# Design review of a minibinder against a Shinella RelE/ParE family toxin

The target was a type II toxin-antitoxin system RelE/ParE family toxin from Shinella.

Target sequence: MGAFRFTESAETDVDTVISYTMATWGDAQADAYIGGLFHILELISENPSLGRARSELAEGLHSFPYREHLIFYLIHDDAILVVRVLAAKQGLKSSFFKR

Starting minibinder sequence: DRERRKRYALDFIDYLYRRAERGLRRAESSGDPDLEPLIPVYRRFLAMVRRFAREVERADDDEEFDRVMRRVFRAYRLYKRAIERAYERLR

Backbone model:
Amino acid sequence: MGAFRFTESAETDVDTVISYTMATWGDAQADAYIGGLFHILELISENPSLGRARSELAEGLHSFPYREHLIFYLIHDDAILVVRVLAAKQGLKSSFFKR
Amino acid sequence: DRERRKRYALDFIDYLYRRAERGLRRAESSGDPDLEPLIPVYRRFLAMVRRFAREVERADDDEEFDRVMRRVFRAYRLYKRAIERAYERLR
């Protein structure tokens, strides 16, 4: 069984996603969006190779698209560590993934 | 289906719980009086989240489930506002 955890940066990103979706579309749509996010995280944790390798940004980094966002994660043993959840059209820099 | 929705909802609720619990532990262990006002905010939210988890597990239909989730998001909004207000007083 796969599992997933979040870095503090990823938790802040998730908080931003929750706040943005509630403010923009209302609580029902935020519920649907966040539920889908957690569904995707479970799928990735069960098969971490589903994401695209992003070695150009950081060693071992993978990304997976979810609606308006990209999920960035590392693979640790039987689990994934979510490092960032960023807006899909945001410019990407290696500094976003340090540590 | 409703079983999957409950599972994802419980995962999200667990996420909220663990995040708030870490915040509480930091505030309690810091010794920083500026963080003391955050303690009751964290504790109140943690208590609500525990109730929500039980309510989600017990929900028998989609209407009941949706009603619980609306209360989850309302509680989250109020919790985040309370945290924000506490930090504003430090500035």

Every structure and binding outcome described here was predicted by computation rather than measured.

1. The mutant carrying R4E, R19W and R70Q scored far below the starting design, which remained the current lead. On binder helix 1, Arg19 had formed salt bridges with target Glu11 and Asp15, whereas binder Arg4 and Arg70 had made little or no contact. Replacing that charge with a bulky neutral ring was the likeliest cause, but the mutant could not be placed reliably on the target.

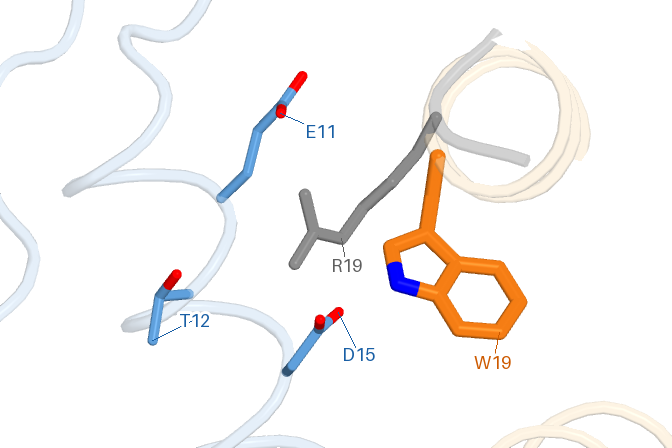
R19W is laid onto the earlier design's pose, with the old side chain in gray, the new one in orange, and target Glu11, Thr12 and Asp15 in blue. Only one of the repeated predictions is pictured each time, with dashes for its possible hydrogen bonds; the description keeps to bonds found in a majority of the models.

2. D11M with K80L gave a better predicted binder. Binder Asp11 had rested on target Phe38, close to the like charge of Glu42; methionine kept the Phe38 contact and also reached target Phe4. On binder helix 3, Leu80 packed against target Asp15, where lysine had made a salt bridge. Less repulsion and more nonpolar contact at position 11 plausibly outweighed the lost bridge, though neither mutation was tested alone. Both were carried forward.

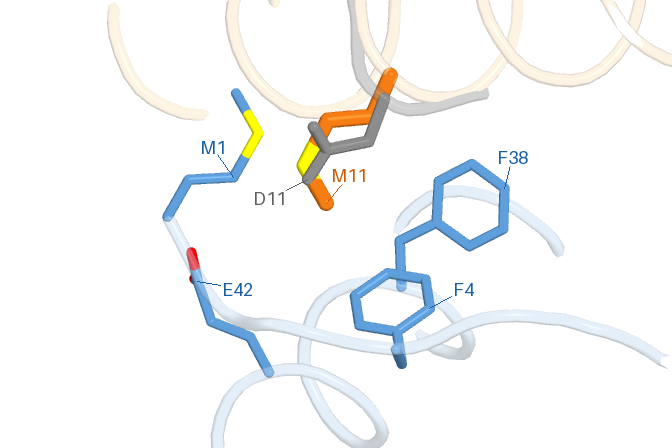
D11M is shown with target Met1, Phe4, Phe38 and Glu42.

3. Together, F12I and F73M scored below the current lead. Binder Phe12 had lain against target Ile18, Ile34 and Phe38, and isoleucine exchanged the Ile18 contact for one with Asp31. On helix 3, binder Met73 retained most of phenylalanine's partners but lost target Asp27. Broad aromatic rings may have covered this helical surface better than either replacement.

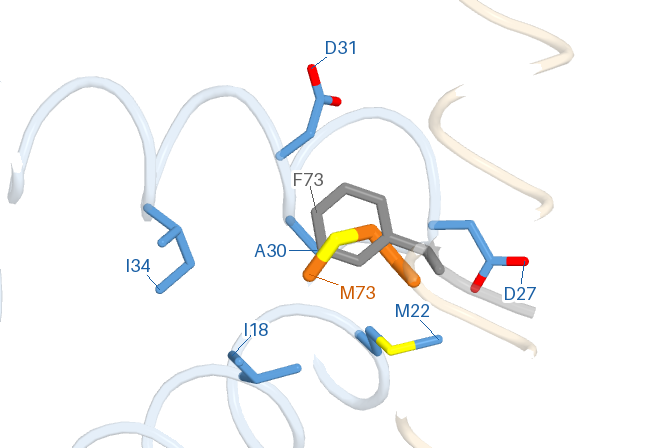
F73M is shown with target Ile18, Met22, Asp27, Ala30, Asp31 and Ile34.

4. The R26E and I83V mutant scored about level with the current lead and was not kept. Binder Arg26 had formed a salt bridge with target Glu8, so glutamate put like charges side by side. Binder position 83 had no lasting target contact with either side chain. The contacts did not explain why the charge reversal was tolerated, although an exposed salt bridge often contributes little.

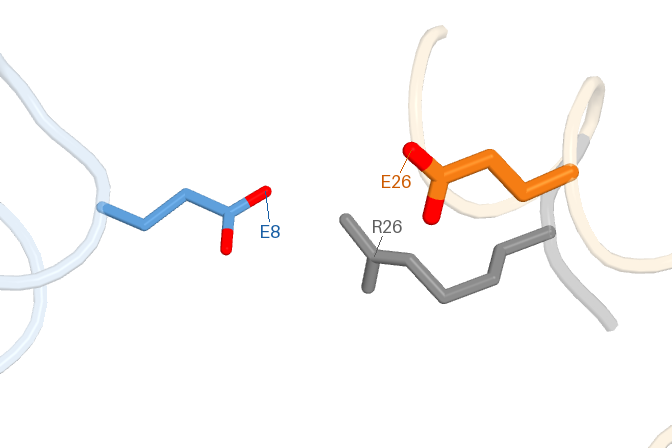
R26E is shown beside target Glu8.

5. Combining Y15K with F73L produced a far poorer predicted binder. Binder Tyr15 had nestled against target Phe6, Glu11 and Phe38 and hydrogen-bonded to the Glu11 backbone, while binder Phe73 had covered the surface around target Ile18 and Met22. No dependable arrangement of the complex emerged, perhaps because both contacting helices lost an aromatic ring at once.

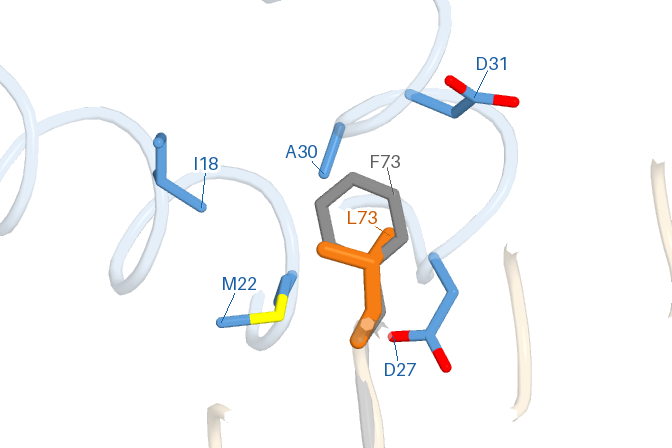
F73L is laid onto the earlier design's pose, with target Ile18, Met22, Asp27, Ala30 and Asp31.

6. With R19N and Y76F, the design scored far below the current lead. Binder Arg19 had paired with target Glu11 and Asp15, and binder Tyr76, on helix 3, had hydrogen-bonded to that same Asp15 while touching target Ile18. Asparagine lacks the charge and phenylalanine the hydroxyl, so the target's carboxylate may have been left poorly satisfied. The mutant's placement was too uncertain to confirm this.

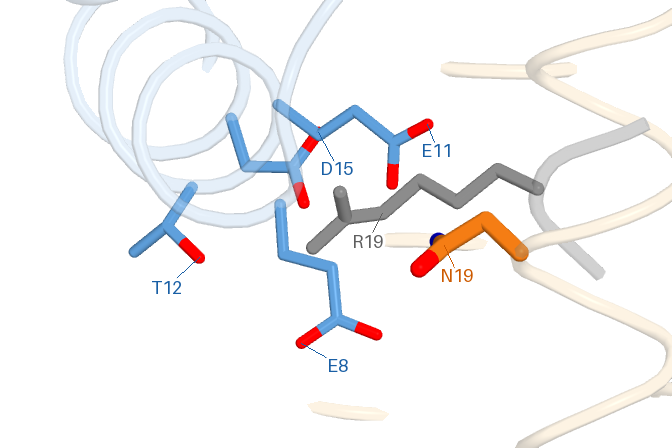
R19N is shown with target Glu8, Glu11, Thr12 and Asp15.

7. Y15R plus R26H made a much poorer predicted binder. The mutations removed the ring that binder Tyr15 had set against target Phe6 and Phe38, along with the arginine that had bridged to target Glu8, and left no trustworthy pose. Since position 26 had tolerated a charge reversal in mutant 4, a charged side chain among the target's aromatic rings was the more probable problem.

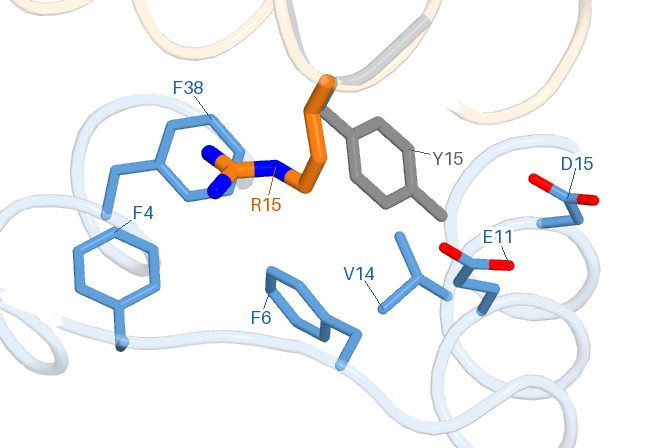
Y15R is laid onto the earlier design's pose, with target Phe4, Phe6, Glu11, Val14, Asp15 and Phe38.

8. The pair F12V and R22Y scored below the current lead. Binder Val12 reached only target Phe38, giving up Ile18 and Ile34. Further along helix 1, binder Tyr22 merely grazed target Glu8, whereas arginine had formed a salt bridge with Glu11. Binder Tyr15 also lost its packing against target Glu11, and binder Arg26 its bridge to target Glu8. Both thinner packing and weaker charge pairing could have contributed.

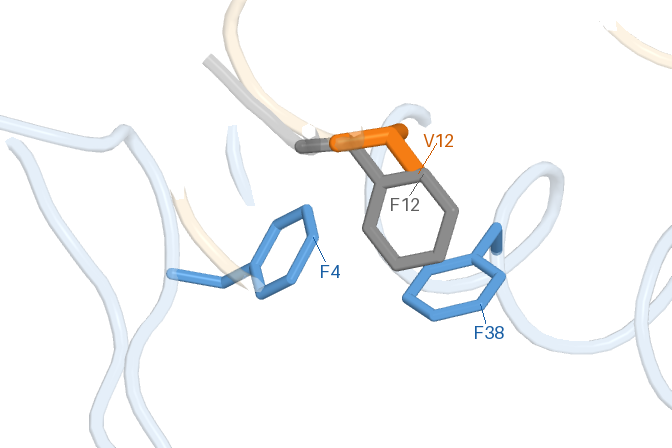
F12V is shown with target Phe4 and Phe38, with the old binder laid onto the new pose.

9. The mutant with R19Y and F73V was a far poorer predicted binder than the current lead. Tyrosine could not reproduce the salt bridges from binder Arg19 to target Glu11 and Asp15, and valine offered much less surface than binder Phe73 had presented to target Ile18 and Met22. Either loss might have been responsible, and the modelled complex was too uncertain to yield new contacts.

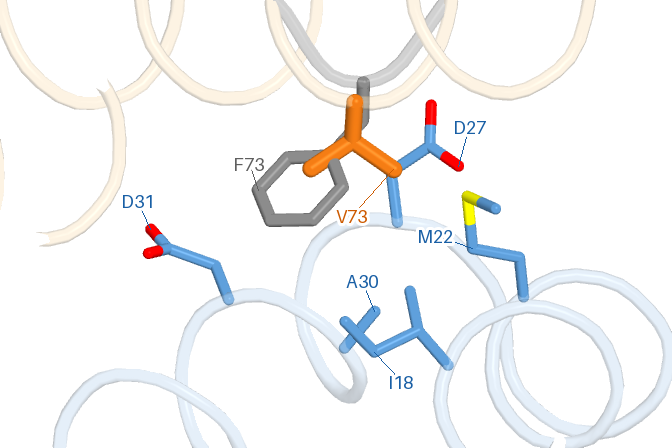
F73V is laid onto the earlier design's pose, with target Ile18, Met22, Asp27, Ala30 and Asp31.

10. M69A and Y76M together scored below the current lead. Binder Met69 had only brushed target Asp31, and alanine made no lasting contact. Binder Met76 still touched target Ile18 but lacked tyrosine's hydrogen bond to Asp15, and binder Leu80 lost contact with that aspartate too. As in mutant 6, the result suggested a role for the Tyr76 hydroxyl without isolating it.

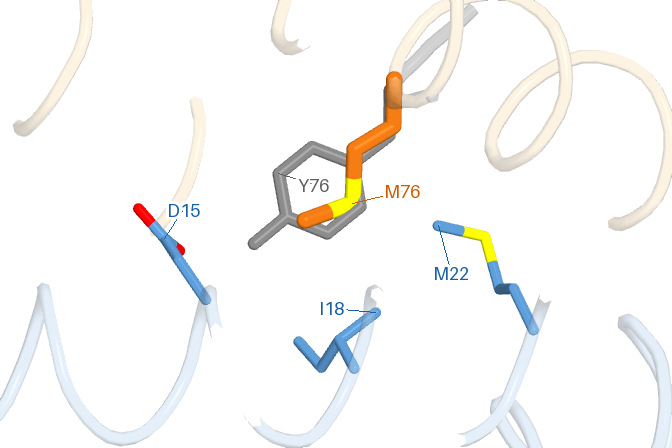
Y76M is shown with target Asp15, Ile18 and Met22.

11. Introducing M11V and F73I gave a poorer predicted binder. Binder Val11 preserved methionine's contacts with target Phe4 and Phe38. Binder Ile73 kept target Met22, Asp27 and Asp31 but no longer reached Ile18 or Ala30. The contacts pointed to reduced coverage at position 73, although a cost from the shorter valine could not be excluded.

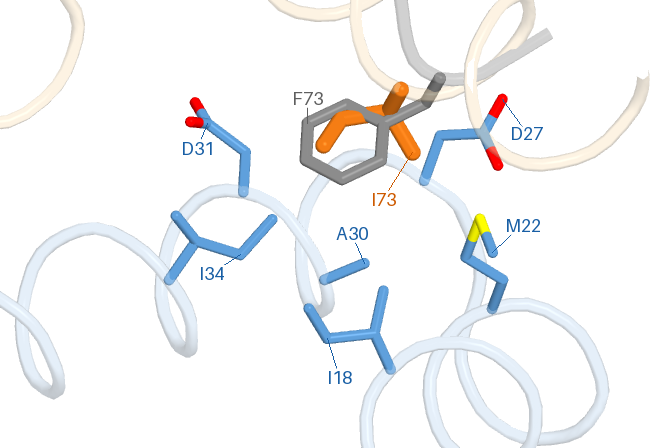
F73I is shown with target Ile18, Met22, Asp27, Ala30, Asp31 and Ile34.

12. The triple mutant R7L, Y8M and M11W scored below the current lead. Binder Leu7 lost arginine's salt bridge to target Glu42, and the pose shifted. Binder position 8 left target Phe38 and His39 to lie against Ala3, Phe4, Glu42 and Ser45, while binder Trp11 sat on target Met1, Gly2 and Ala3 instead of Phe4 and Phe38. Binder Arg4 gained a bridge to target Glu46, but binder Phe12 and Tyr15 lost target Ile34 and Phe38, respectively. The new contacts apparently did not repay the loss of hydrophobic packing.

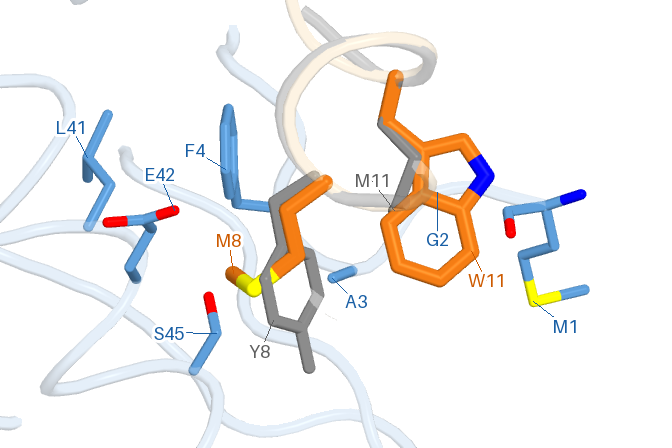
Y8M and M11W are shown with target Met1, Gly2, Ala3, Phe4, Leu41, Glu42 and Ser45, with the old binder laid onto the new pose.

13. F12I with F73L scored far below the current lead. The binder changed position, leaving its Ile12 touching only target Phe38 and moving its residue 73 from the area around target Ile18 and Met22 to Ile34 and Phe38. Binder Arg7 lost its bridge to target Glu42, and binder Tyr8 its hydrogen bond to target His39. This design differed from mutant 3 only at position 73, so alongside Ile12, leucine appeared less suitable than the longer, more flexible methionine.

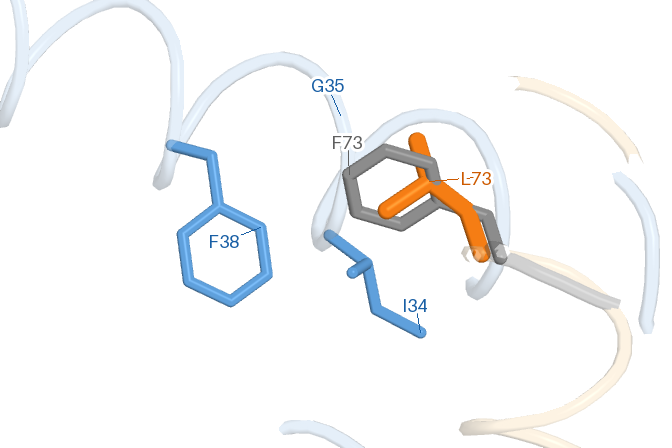
F73L is shown with target Ile34, Gly35 and Phe38, with the old binder laid onto the new pose.

14. The combination of Y8N, Y15F and R74Q scored above the current lead, and all three were carried forward. Binder Asn8 gave up target His39 but still touched Phe38 and hydrogen-bonded to Glu42. Binder Phe15 stayed against target Phe6 and Glu11, losing Phe38 and the backbone hydrogen bond, while binder position 74 remained marginal. The pose shifted, bringing binder Phe12 onto target Phe4 and Leu41, and binder Phe73 onto target Ile34, Gly35 and Phe38. This repacking may have outweighed losses such as the bridge from binder Arg7 to target Glu42, but no single mutation could be credited.

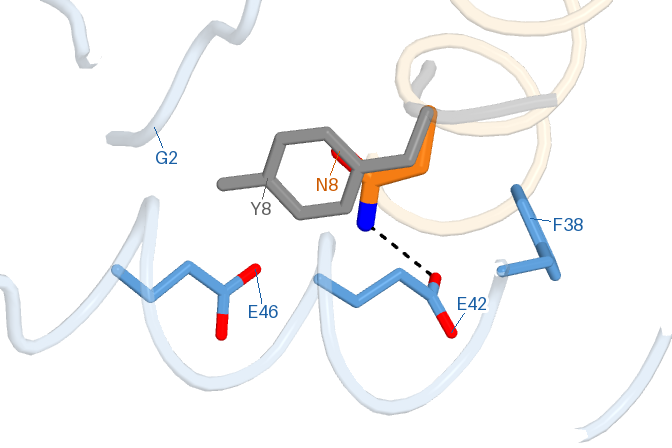
Y8N is shown with target Gly2, Phe38, Glu42 and Glu46, with the old binder laid onto the new pose.

15. M69L and F73V yielded a far poorer predicted binder. In the current lead's shifted pose, binder Met69 and Phe73 both rested on target Phe38. Leucine scarcely reached that ring, and valine contacted only target Asp31 and Ile34. Binder Phe12 also lost target Leu41. The shorter, branched side chains probably left this hydrophobic patch poorly covered.

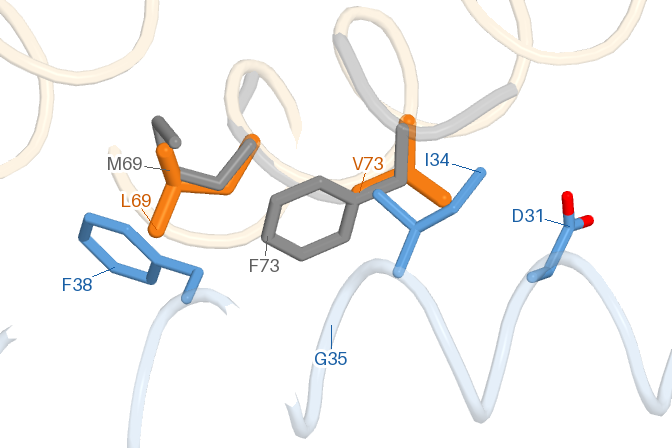
F73V and M69L are shown with target Asp31, Ile34, Gly35 and Phe38.

16. With R19K and L80V, the mutant was a better predicted binder and became the current lead. Binder Lys19 retained arginine's packing against target Glu11 and its salt bridge to Asp15, keeping the charge that earlier replacements had removed. Binder Val80 kept leucine's contacts with target Asp15 and Ile18 and added Ser19 and Met22. The compact valine may have let helix 3 settle closer, although its effect was not separated from that of lysine.

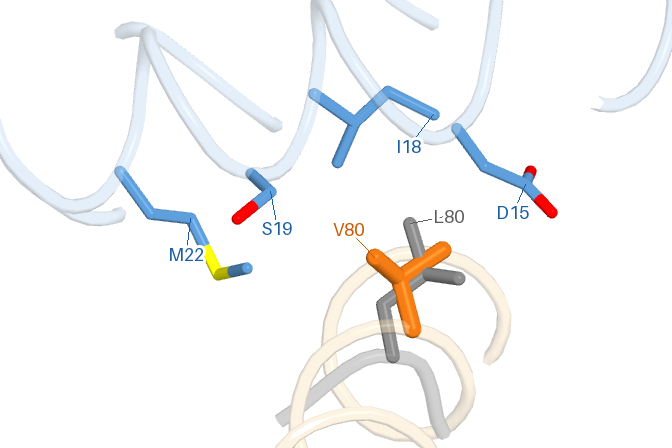
L80V is shown with target Asp15, Ile18, Ser19 and Met22.

17. R70S, Q74R and E84R left predicted binding essentially unchanged and were not retained. Binder position 70 still made no lasting contact, and position 74 still only skimmed target Asp31. Binder Glu84 had hydrogen-bonded to target Ser19; arginine leaned on that serine and hydrogen-bonded to target Thr16 instead. One peripheral polar contact seemed to have replaced another of similar value.

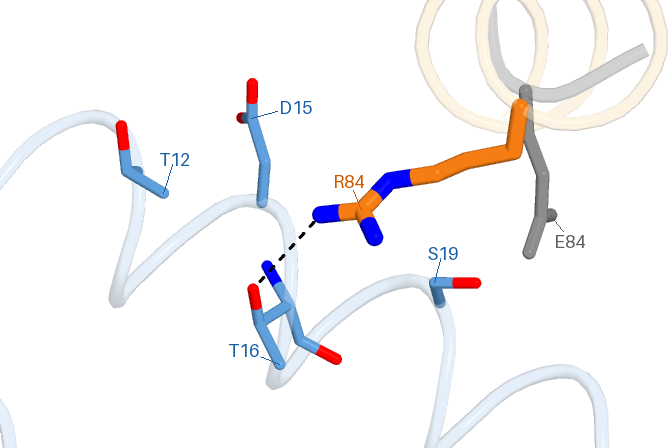
E84R is shown with target Thr12, Asp15, Thr16 and Ser19.

The best design overall was mutant 16, which differed from the start by Y8N, D11M, Y15F, R19K, R74Q and K80V. It was a far better predicted binder than the starting design, and its interface was modelled with confidence.

Final sequence: DRERRKRNALMFIDFLYRKAERGLRRAESSGDPDLEPLIPVYRRFLAMVRRFAREVERADDDEEFDRVMRRVFQAYRLYVRAIERAYERLR

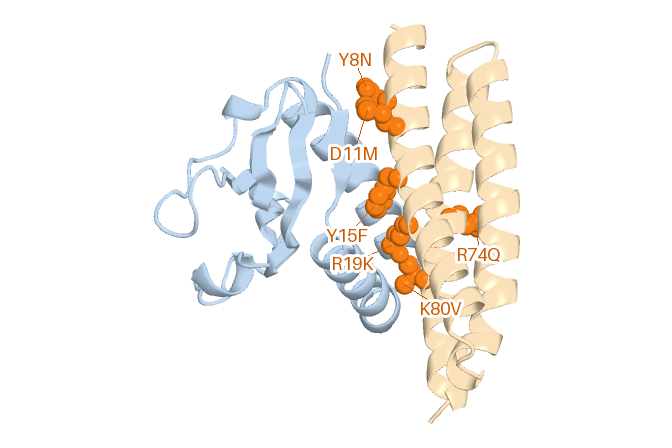
The whole final complex is shown with the target in pale blue, the binder in pale orange, and the side chains that differ from the start as orange spheres.

The predictions favored broad nonpolar side chains over the target's hydrophobic surface. On binder helix 1, Met11 covered target Gly2 to Phe4, binder Phe12 met target Phe4, Ile34, Phe38 and Leu41, and an aromatic ring at binder position 15 lay against target Phe6. On helix 3, binder Met69 and Phe73 shared target Phe38, while the compact binder Val80 fitted beside target Ile18 and Met22.

Around that core, the predictions favored partners for the target's acidic residues. Target Asp15 appeared especially important, taking a positive charge from Lys or Arg at binder position 19 and a hydrogen bond from binder Tyr76. Binder Asn8 hydrogen-bonded to target Glu42 and Glu46. Binder Arg22 and Arg26 paired with the patch formed by target Glu8 and Glu11, though Arg26 seemed dispensable. Binder Arg77 and Arg81 bridged to target Asp27 but were never varied.

The changes to avoid, according to the predictions, were aliphatic replacements for binder Phe12 or Phe73, a positive charge at position 15, a neutral residue at position 19, and loss of the hydroxyl at position 76. Each was tested only alongside other mutations, so these preferences rested on recurring patterns across mutants.